An arginine projects from one helix of the target, a DUF4468 domain-containing protein from Pedobacter sp. MC2016-24, into a site that mixes charged side chains with leucines and tyrosines. A 69-residue minibinder was set against this site and then mutated, each variant being compared with the baseline, the best design up to that point. All structures and changes in binding described here were computed, not measured.

Target sequence: MKKRISILILFCLCSYSAISQIKIEKATITLPTQAKKLTKKERNETLDKKLKVEELIANADAENNYEVDGMLLTFNGYNVDGNRNYLKGLELSKKNRKKSLGITDKYFYISNITINGNQILLDRNKAAYHCYYNFFVVNSDFTYSIRGSLRYLEGEETKSRAIIDQILTNIIIK

Starting binder sequence: MRIRLSRREISIGLRIVTAQMAIVEAALDKVDDPKSEEAKALEKELRELDSLREALEAQRDDLDLFGQD

Modelled complex:
Amino acid sequence: MKKRISILILFCLCSYSAISQIKIEKATITLPTQAKKLTKKERNETLDKKLKVEELIANADAENNYEVDGMLLTFNGYNVDGNRNYLKGLELSKKNRKKSLGITDKYFYISNITINGNQILLDRNKAAYHCYYNFFVVNSDFTYSIRGSLRYLEGEETKSRAIIDQILTNIIIK
Amino acid sequence: MRIRLSRREISIGLRIVTAQMAIVEAALDKVDDPKSEEAKALEKELRELDSLREALEAQRDDLDLFGQD
């Protein structure tokens, strides 16, 4: 696993203080300038102590972890083999579950969004000790996807919505 | 090495986990002192169950994205 030099270069690039850009193979993600890259240790501490999420169960494979205004952003990139139905099964499954179980928007809701040619499935969940968005973003050619989450404490819904909207608007997938 | 569950196994797991979460939540409501060792143990169990629920739902999302059983 390659390592410290790449992290330092990323931090140096962020010190230009105008734009925080993160490049993942075929995608560029521009974060607010106050976004702070977290080490794996810092991510795990945030999950355990602030968000009350068990580290051993949470997805440890995510390589991109940031703190944004006290919220935890995690994401990664995935190849999509031209499958134009990439999101359709997921969307249908989530919508059918919400309807059949009578789950109100307070606990779970789903949005299907198109931004900058990207198709986006966004859901929001109320868990026992925190809330979170999941986002599933795919380019118009269905060749590459960004999948991630934004975790926040209950009571920060307006702030978290502004942040997730900013993140989704600033994902560019070639 | 990652354990890969079928859709049916995930569904059963979610049913079991959410049923136990309801039991723990009810027990927490009966504890008078939220700083007691009993309350702390119940909160830890609820946190563990909630995280397991989230992990199971994430695995279901993976199956739905990739069309696997």

In the starting model, the binder's second helix formed the interface. At one end, its Leu46 and Asp50 met the target loop carrying Ala128 and Tyr129, while its Arg47 formed salt bridges with target Asp48 and Glu54. Midway, the binder's own Glu54 paired with target Arg151. At the far end, binder Asp61 and Asp62 paired with target Lys94 and Arg147 respectively, and Leu65 lay on a hydrophobic patch. The projecting arginine, target Arg97, faced binder Arg60.

When the binder took on Ser51Phe, Ala58Asp and Delta-free Asp62Tyr, its predicted engagement with the target was severely impaired. Ser51 had hydrogen-bonded to the backbone of target Glu54, and both Asp62 and the Ala58 backbone had held target Arg147. The variant could not be placed reliably on the target. Crowding at position 51 and the loss of charge at 62 were plausible causes, but neither was isolated.

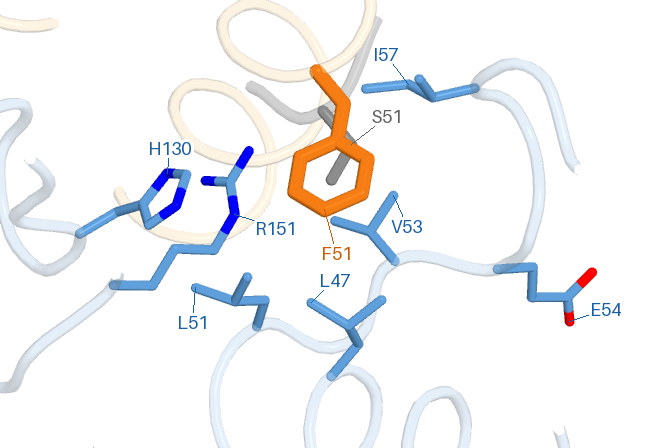
Ser51Phe near target Val53, Glu54, Ile57 and His130, with the old side chain in gray, the new one in orange and target residues in blue. These views use one predicted model apiece and draw its polar contacts as dashes; some don't hold up in repeat predictions, and the text doesn't count them.

Next came Leu46Trp, which greatly worsened modelled binding. Leucine had rested against target Ala128 and Tyr129, and tryptophan reached Ala127 as well. However, nearby binder Asp50 lost its packing and hydrogen bond with Ala128, bonding to target His130 instead. The large ring probably disturbed its neighbor's fit, a reminder to look beyond the mutated residue.

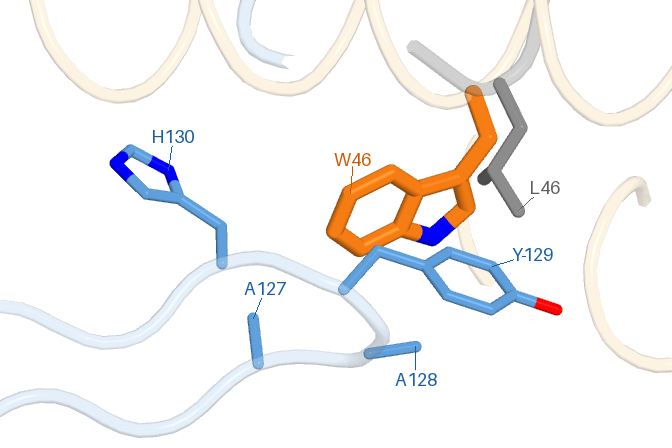
Leu46Trp beside target Ala127, Ala128, Tyr129 and His130.

The variant combining Ser51Met, Arg53Val and Phe66Ile was predicted to engage the target far less strongly than the baseline did. It removed the serine that bonded to the target Glu54 backbone, the arginine that bonded to target Tyr132, and a ring that grazed target Tyr86. No dependable arrangement of the complex emerged to show which loss mattered.

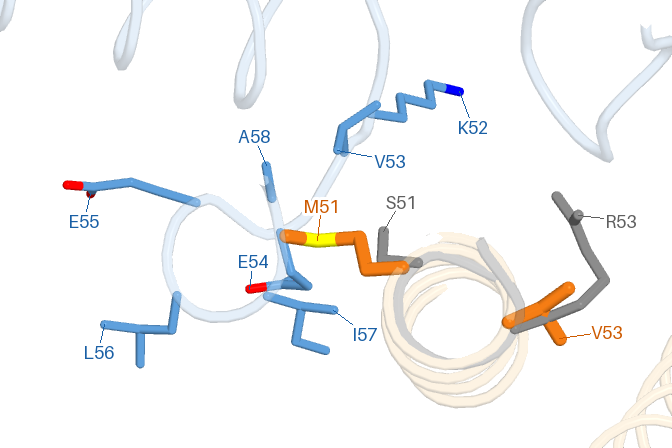
Ser51Met and Arg53Val, laid onto the earlier design's pose, with target Lys52 through Ala58.

The Arg15Lys variant bound about as well as the baseline in the prediction and was not kept. Position 15 lay on the binder's first helix, where neither positively charged side chain made lasting contact with the target.

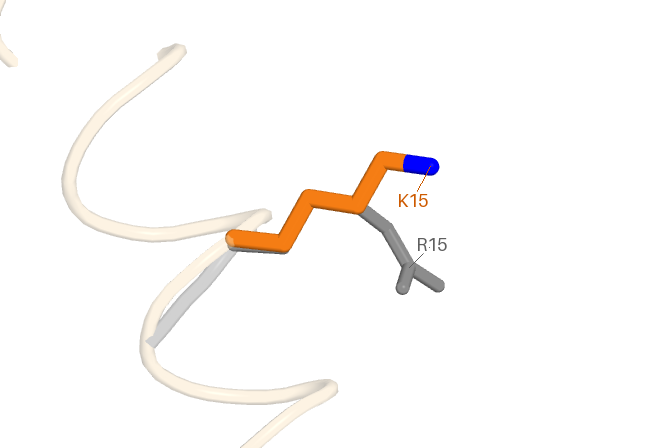
Arg15Lys, with no target residue close enough to be drawn.

Together, Met21Lys, Glu48Gln and Asp50Glu were expected to lower affinity. Position 21 stayed out of the interface, Gln48 touched target Glu54 and Leu56, and Glu50 preserved the bond to the target Ala128 backbone. Yet the binder shifted, and its Arg47 lost the salt bridges to target Asp48 and Glu54. That loss may have explained the decline, though no single mutation could be blamed.

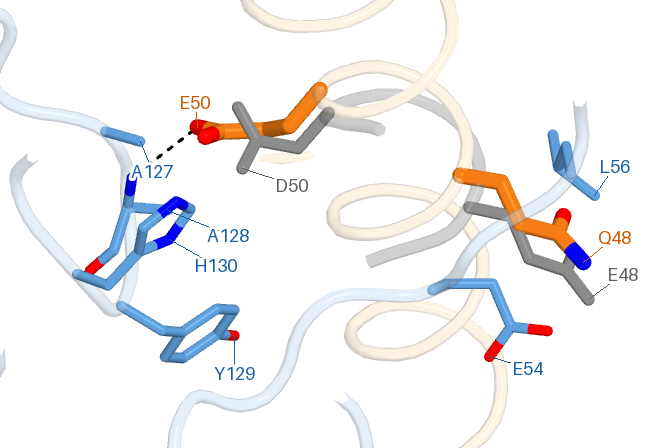
Asp50Glu and Glu48Gln with target Glu54, Leu56 and Ala127 through His130.

Judged against the baseline, the Asp50Leu variant's predicted hold was looser. Leucine lay against target Val53, Ala127, Tyr129 and His130, but a hydrocarbon side chain could not reproduce aspartate's hydrogen bond to the Ala128 backbone. Broader packing apparently did not repay the loss of a well-placed polar contact.

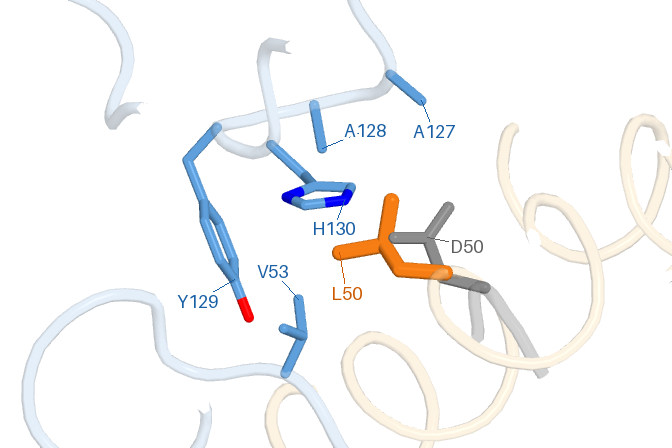
Asp50Leu among target Val53, Ala127, Ala128, Tyr129 and His130.

With Ser51Pro, Glu54Gln and Leu65Phe in the binder, computed engagement fell sharply, and no credible bound arrangement was found. Each mutation carried a chemical risk. Proline tends to break helices, glutamine lacked the charge that had paired with target Arg151, and phenylalanine put a rigid ring where leucine had fitted among target Tyr86, Leu90, Phe136 and Arg147.

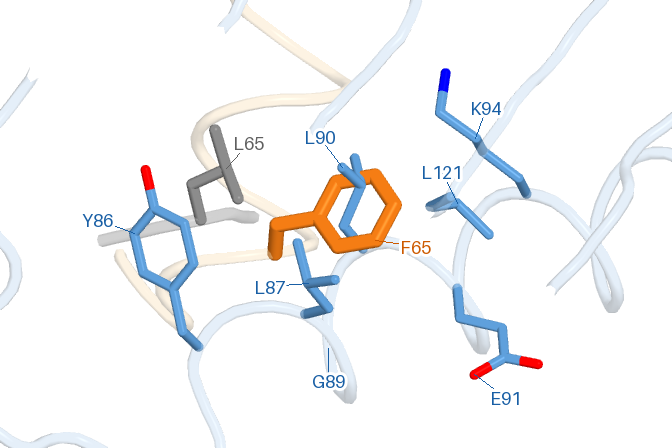
Leu65Phe, laid onto the earlier design's pose, near target Tyr86, Leu87, Leu90 and Lys94.

Another variant joined Glu43Lys, Glu54Asn and Arg60Met, which worsened predicted binding. Lys43 settled against target Tyr129, and Met60 removed a positive charge beside target Arg97 while only brushing it. Asn54 hydrogen-bonded to target Tyr132 and Arg151 but gave up the salt bridge to the latter, a loss that may have outweighed any benefit from the other mutations.

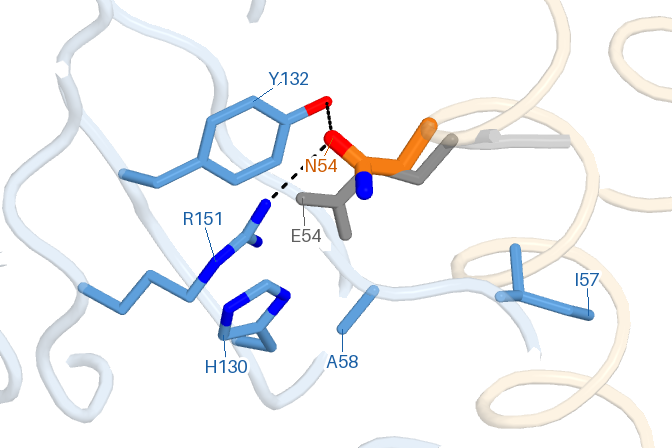
Glu54Asn with target Ile57, His130, Tyr132 and Arg151.

The variant bearing Leu52Ile, Arg53Leu and Glu54Leu engaged the target much less strongly than the baseline in the model. Position 52 remained marginal, while the new leucines erased Arg53's hydrogen bond to target Tyr132 and Glu54's salt bridge to target Arg151. Leu54 still touched Tyr132, suggesting that packing alone was a poor substitute along this polar stretch.

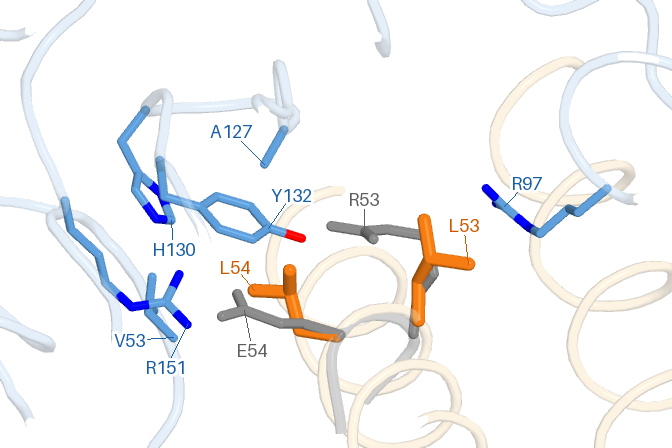
Glu54Leu and Arg53Leu near target Arg97, His130, Tyr132 and Arg151.

The Glu57Asn variant was predicted to bind better and became the baseline. Glutamate had only skimmed target Tyr132, whereas the shorter, neutral asparagine hydrogen-bonded to target Arg97 through both side chain and backbone. Binder Asp61 also gained a salt bridge to that arginine. These gains seemed to outweigh binder Arg47's lost bonds to target Asp48, and they suggested that geometry mattered more than charge at position 57.

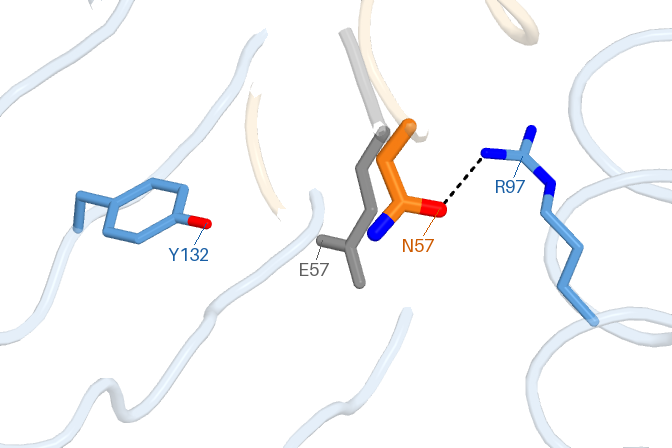
Glu57Asn with target Arg97 and Tyr132.

On this baseline, Asp50Glu alone was expected to leave affinity essentially intact, and it was not adopted. The longer acid kept the bond to the target Ala128 backbone and added bonds to the backbones of Tyr129 and His130. Meanwhile, binder Glu43, Leu46 and Arg47 each lost some packing, so gains and losses may have cancelled.

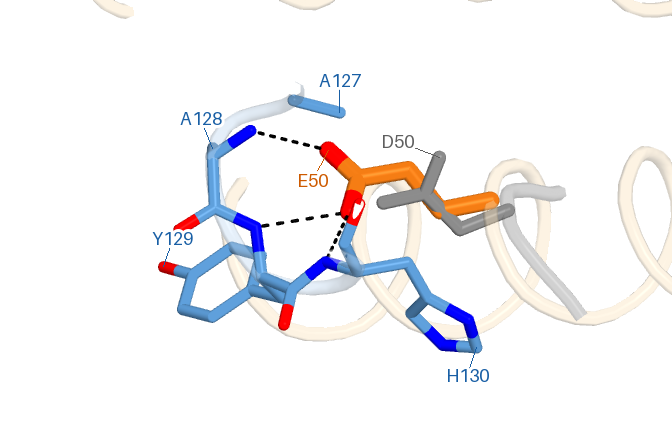
Asp50Glu beside target Ala127, Ala128, Tyr129 and His130.

Judged against the Asn57 baseline, a repeat of Arg15Lys gave a predicted hold that was neither firmer nor looser. Lysine rested on target Leu101, which arginine had scarcely reached, but this peripheral contact brought no evident benefit, and arginine stayed.

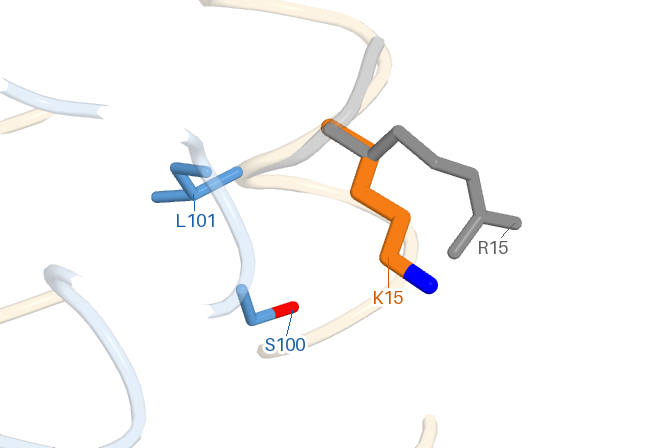
Arg15Lys near target Ser100 and Leu101.

When the binder took on Phe66Trp, its modelled engagement was roughly preserved, and the baseline stood. Phenylalanine already leaned on target Tyr78, and tryptophan extended the contact to Tyr86. This end of the helix appeared to have room for a larger ring without rewarding it.

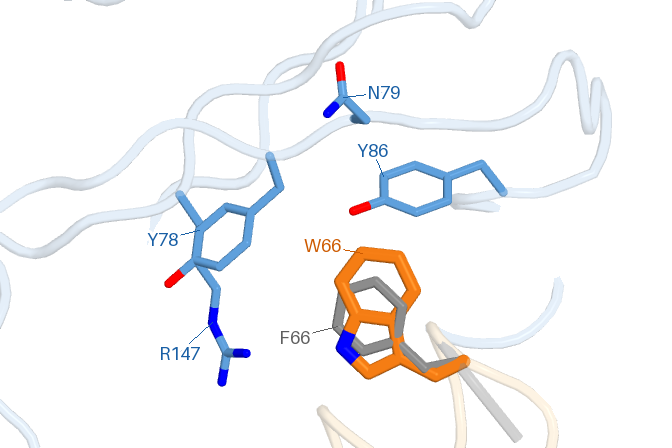
Phe66Trp with target Tyr78, Asn79, Tyr86 and Arg147.

Then came Glu43Arg, Lys44Ala and Asp50Ser, which together weakened computed binding. Arg43 maintained the contact with target Tyr129, but Ala44 forfeited a salt bridge to target Glu54. Ser50 touched target His130 and no longer bonded to the Ala128 backbone, perhaps because it was too short. Either loss could have contributed.

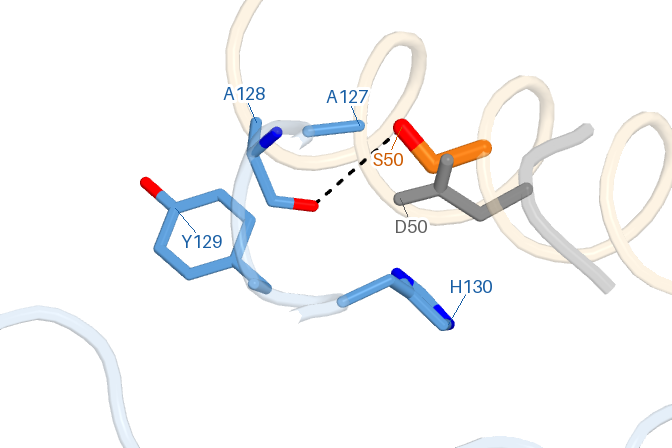
Asp50Ser next to target Ala127 through His130.

The variant with Arg15Phe, Ala55Gly and Asn57Met was predicted to engage the target far less strongly than the baseline did. Met57 lost asparagine's hydrogen bonds to target Arg97, and the salt bridges from binder Asp61 and Asp64 to that arginine vanished too. Positions 15 and 55 lost only faint contacts. The broken network was the likeliest cause, although glycine may also have destabilized the helix.

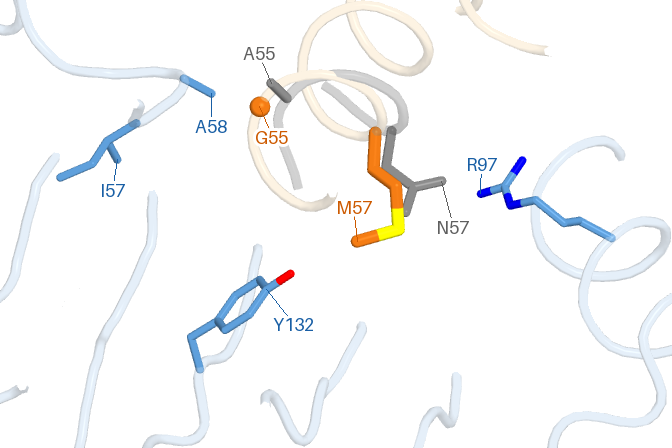
Asn57Met and Ala55Gly with target Ile57, Ala58, Arg97 and Tyr132.

The Leu46Phe, Glu48Asp and Asn57Ser variant bound far worse in the prediction, with no trustworthy placement on the target. It enlarged the side chain against target Ala128 and Tyr129, kept a negative charge at the position facing target Glu54, and replaced the asparagine that held target Arg97. Without new contacts to inspect, the cause remained open.

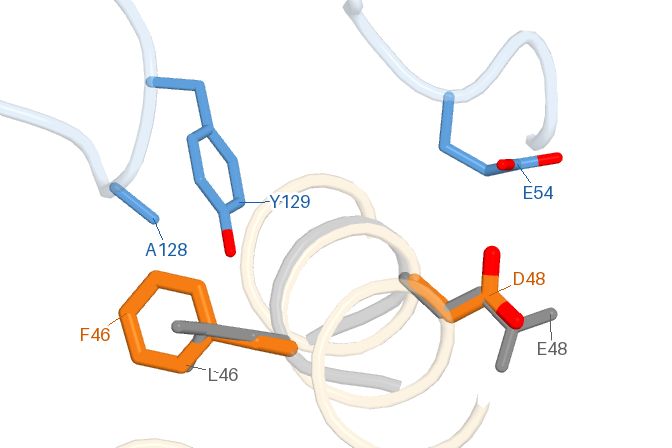
Glu48Asp and Leu46Phe, laid onto the earlier design's pose, with target Glu54, Ala128 and Tyr129.

In combination, Glu48Gln, Ala58Asn and Arg60Met were expected to raise affinity, and all three entered the baseline. Gln48 and Met60 kept their predecessors' packing against target Glu54 and Arg97 respectively, but no longer set like charges side by side. Asn58 lightly touched target Ile57 and Arg147, and binder Arg47 regained its bonds to target Asp48. Relief of repulsion was a reasonable explanation, though no mutation was isolated. Glu48Gln and Arg60Met had each appeared in a losing variant, so their company evidently mattered.

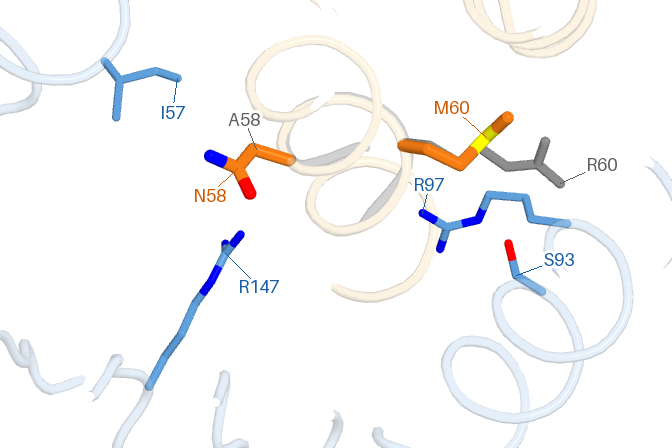
Arg60Met and Ala58Asn near target Ile57, Ser93, Arg97 and Arg147.

Set against that baseline, the Leu46Glu, Asp50Thr and Phe66Ser variant had a looser predicted hold. Glu46 kept contact with target Ala128 but not Tyr129, Thr50 traded the Ala128 backbone bond for packing against target His130, and Ser66 lost touch with target Tyr78 and Tyr86. Contacts thinned at both ends of the interface, so the cost may have been shared.

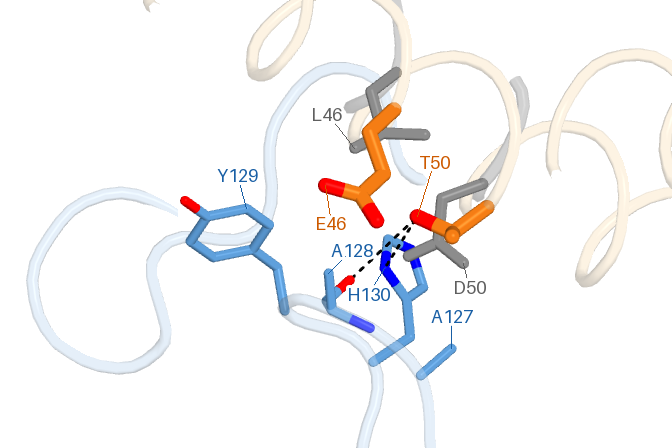
Asp50Thr and Leu46Glu beside target Ala127, Ala128, Tyr129 and His130.

The best design overall carried Glu48Gln, Glu57Asn, Ala58Asn and Arg60Met. It was predicted to bind better than the starting binder, and its interface was modelled with confidence.

Final binder sequence: MRIRLSRREISIGLRIVTAQMAIVEAALDKVDDPKSEEAKALEKELRQLDSLREALNNQMDDLDLFGQD

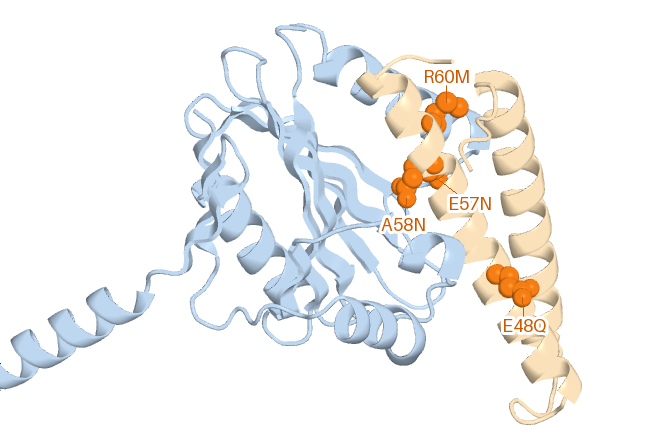
The whole final complex, with the target in pale blue, the binder in pale orange and the side chains that differ from the start as orange spheres.

Taken together, the predictions favored a helix that surrounded target Arg97 with compatible partners: asparagine at binder position 57 for hydrogen bonds, aspartates at 61 and 64 for salt bridges, and an uncharged methionine at 60 for packing. Asn57 had the clearest support, having helped on its own, while the neutral residues at 48 and 60 were supported only as part of a group. At the target's Ala128 loop, the models preferred leucine at binder position 46 and an acid at 50, either aspartate or glutamate, able to bond to the backbone.

Elsewhere, the favored binder kept Arg47 against target Asp48 and Glu54, a small polar serine at 51, and acids at 54 and 62 opposite target Arg151 and Arg147. Its Leu65 and an aromatic ring at 66 covered the hydrophobic patch around target Tyr86. Most of these preferences rested on modelled contacts or combined mutations and were therefore less certain. The predictions argued against tryptophan at 46 and leucine at 50 and, more tentatively, against bulk or proline at 51, losing the charge at 54, and placing like charges across the interface.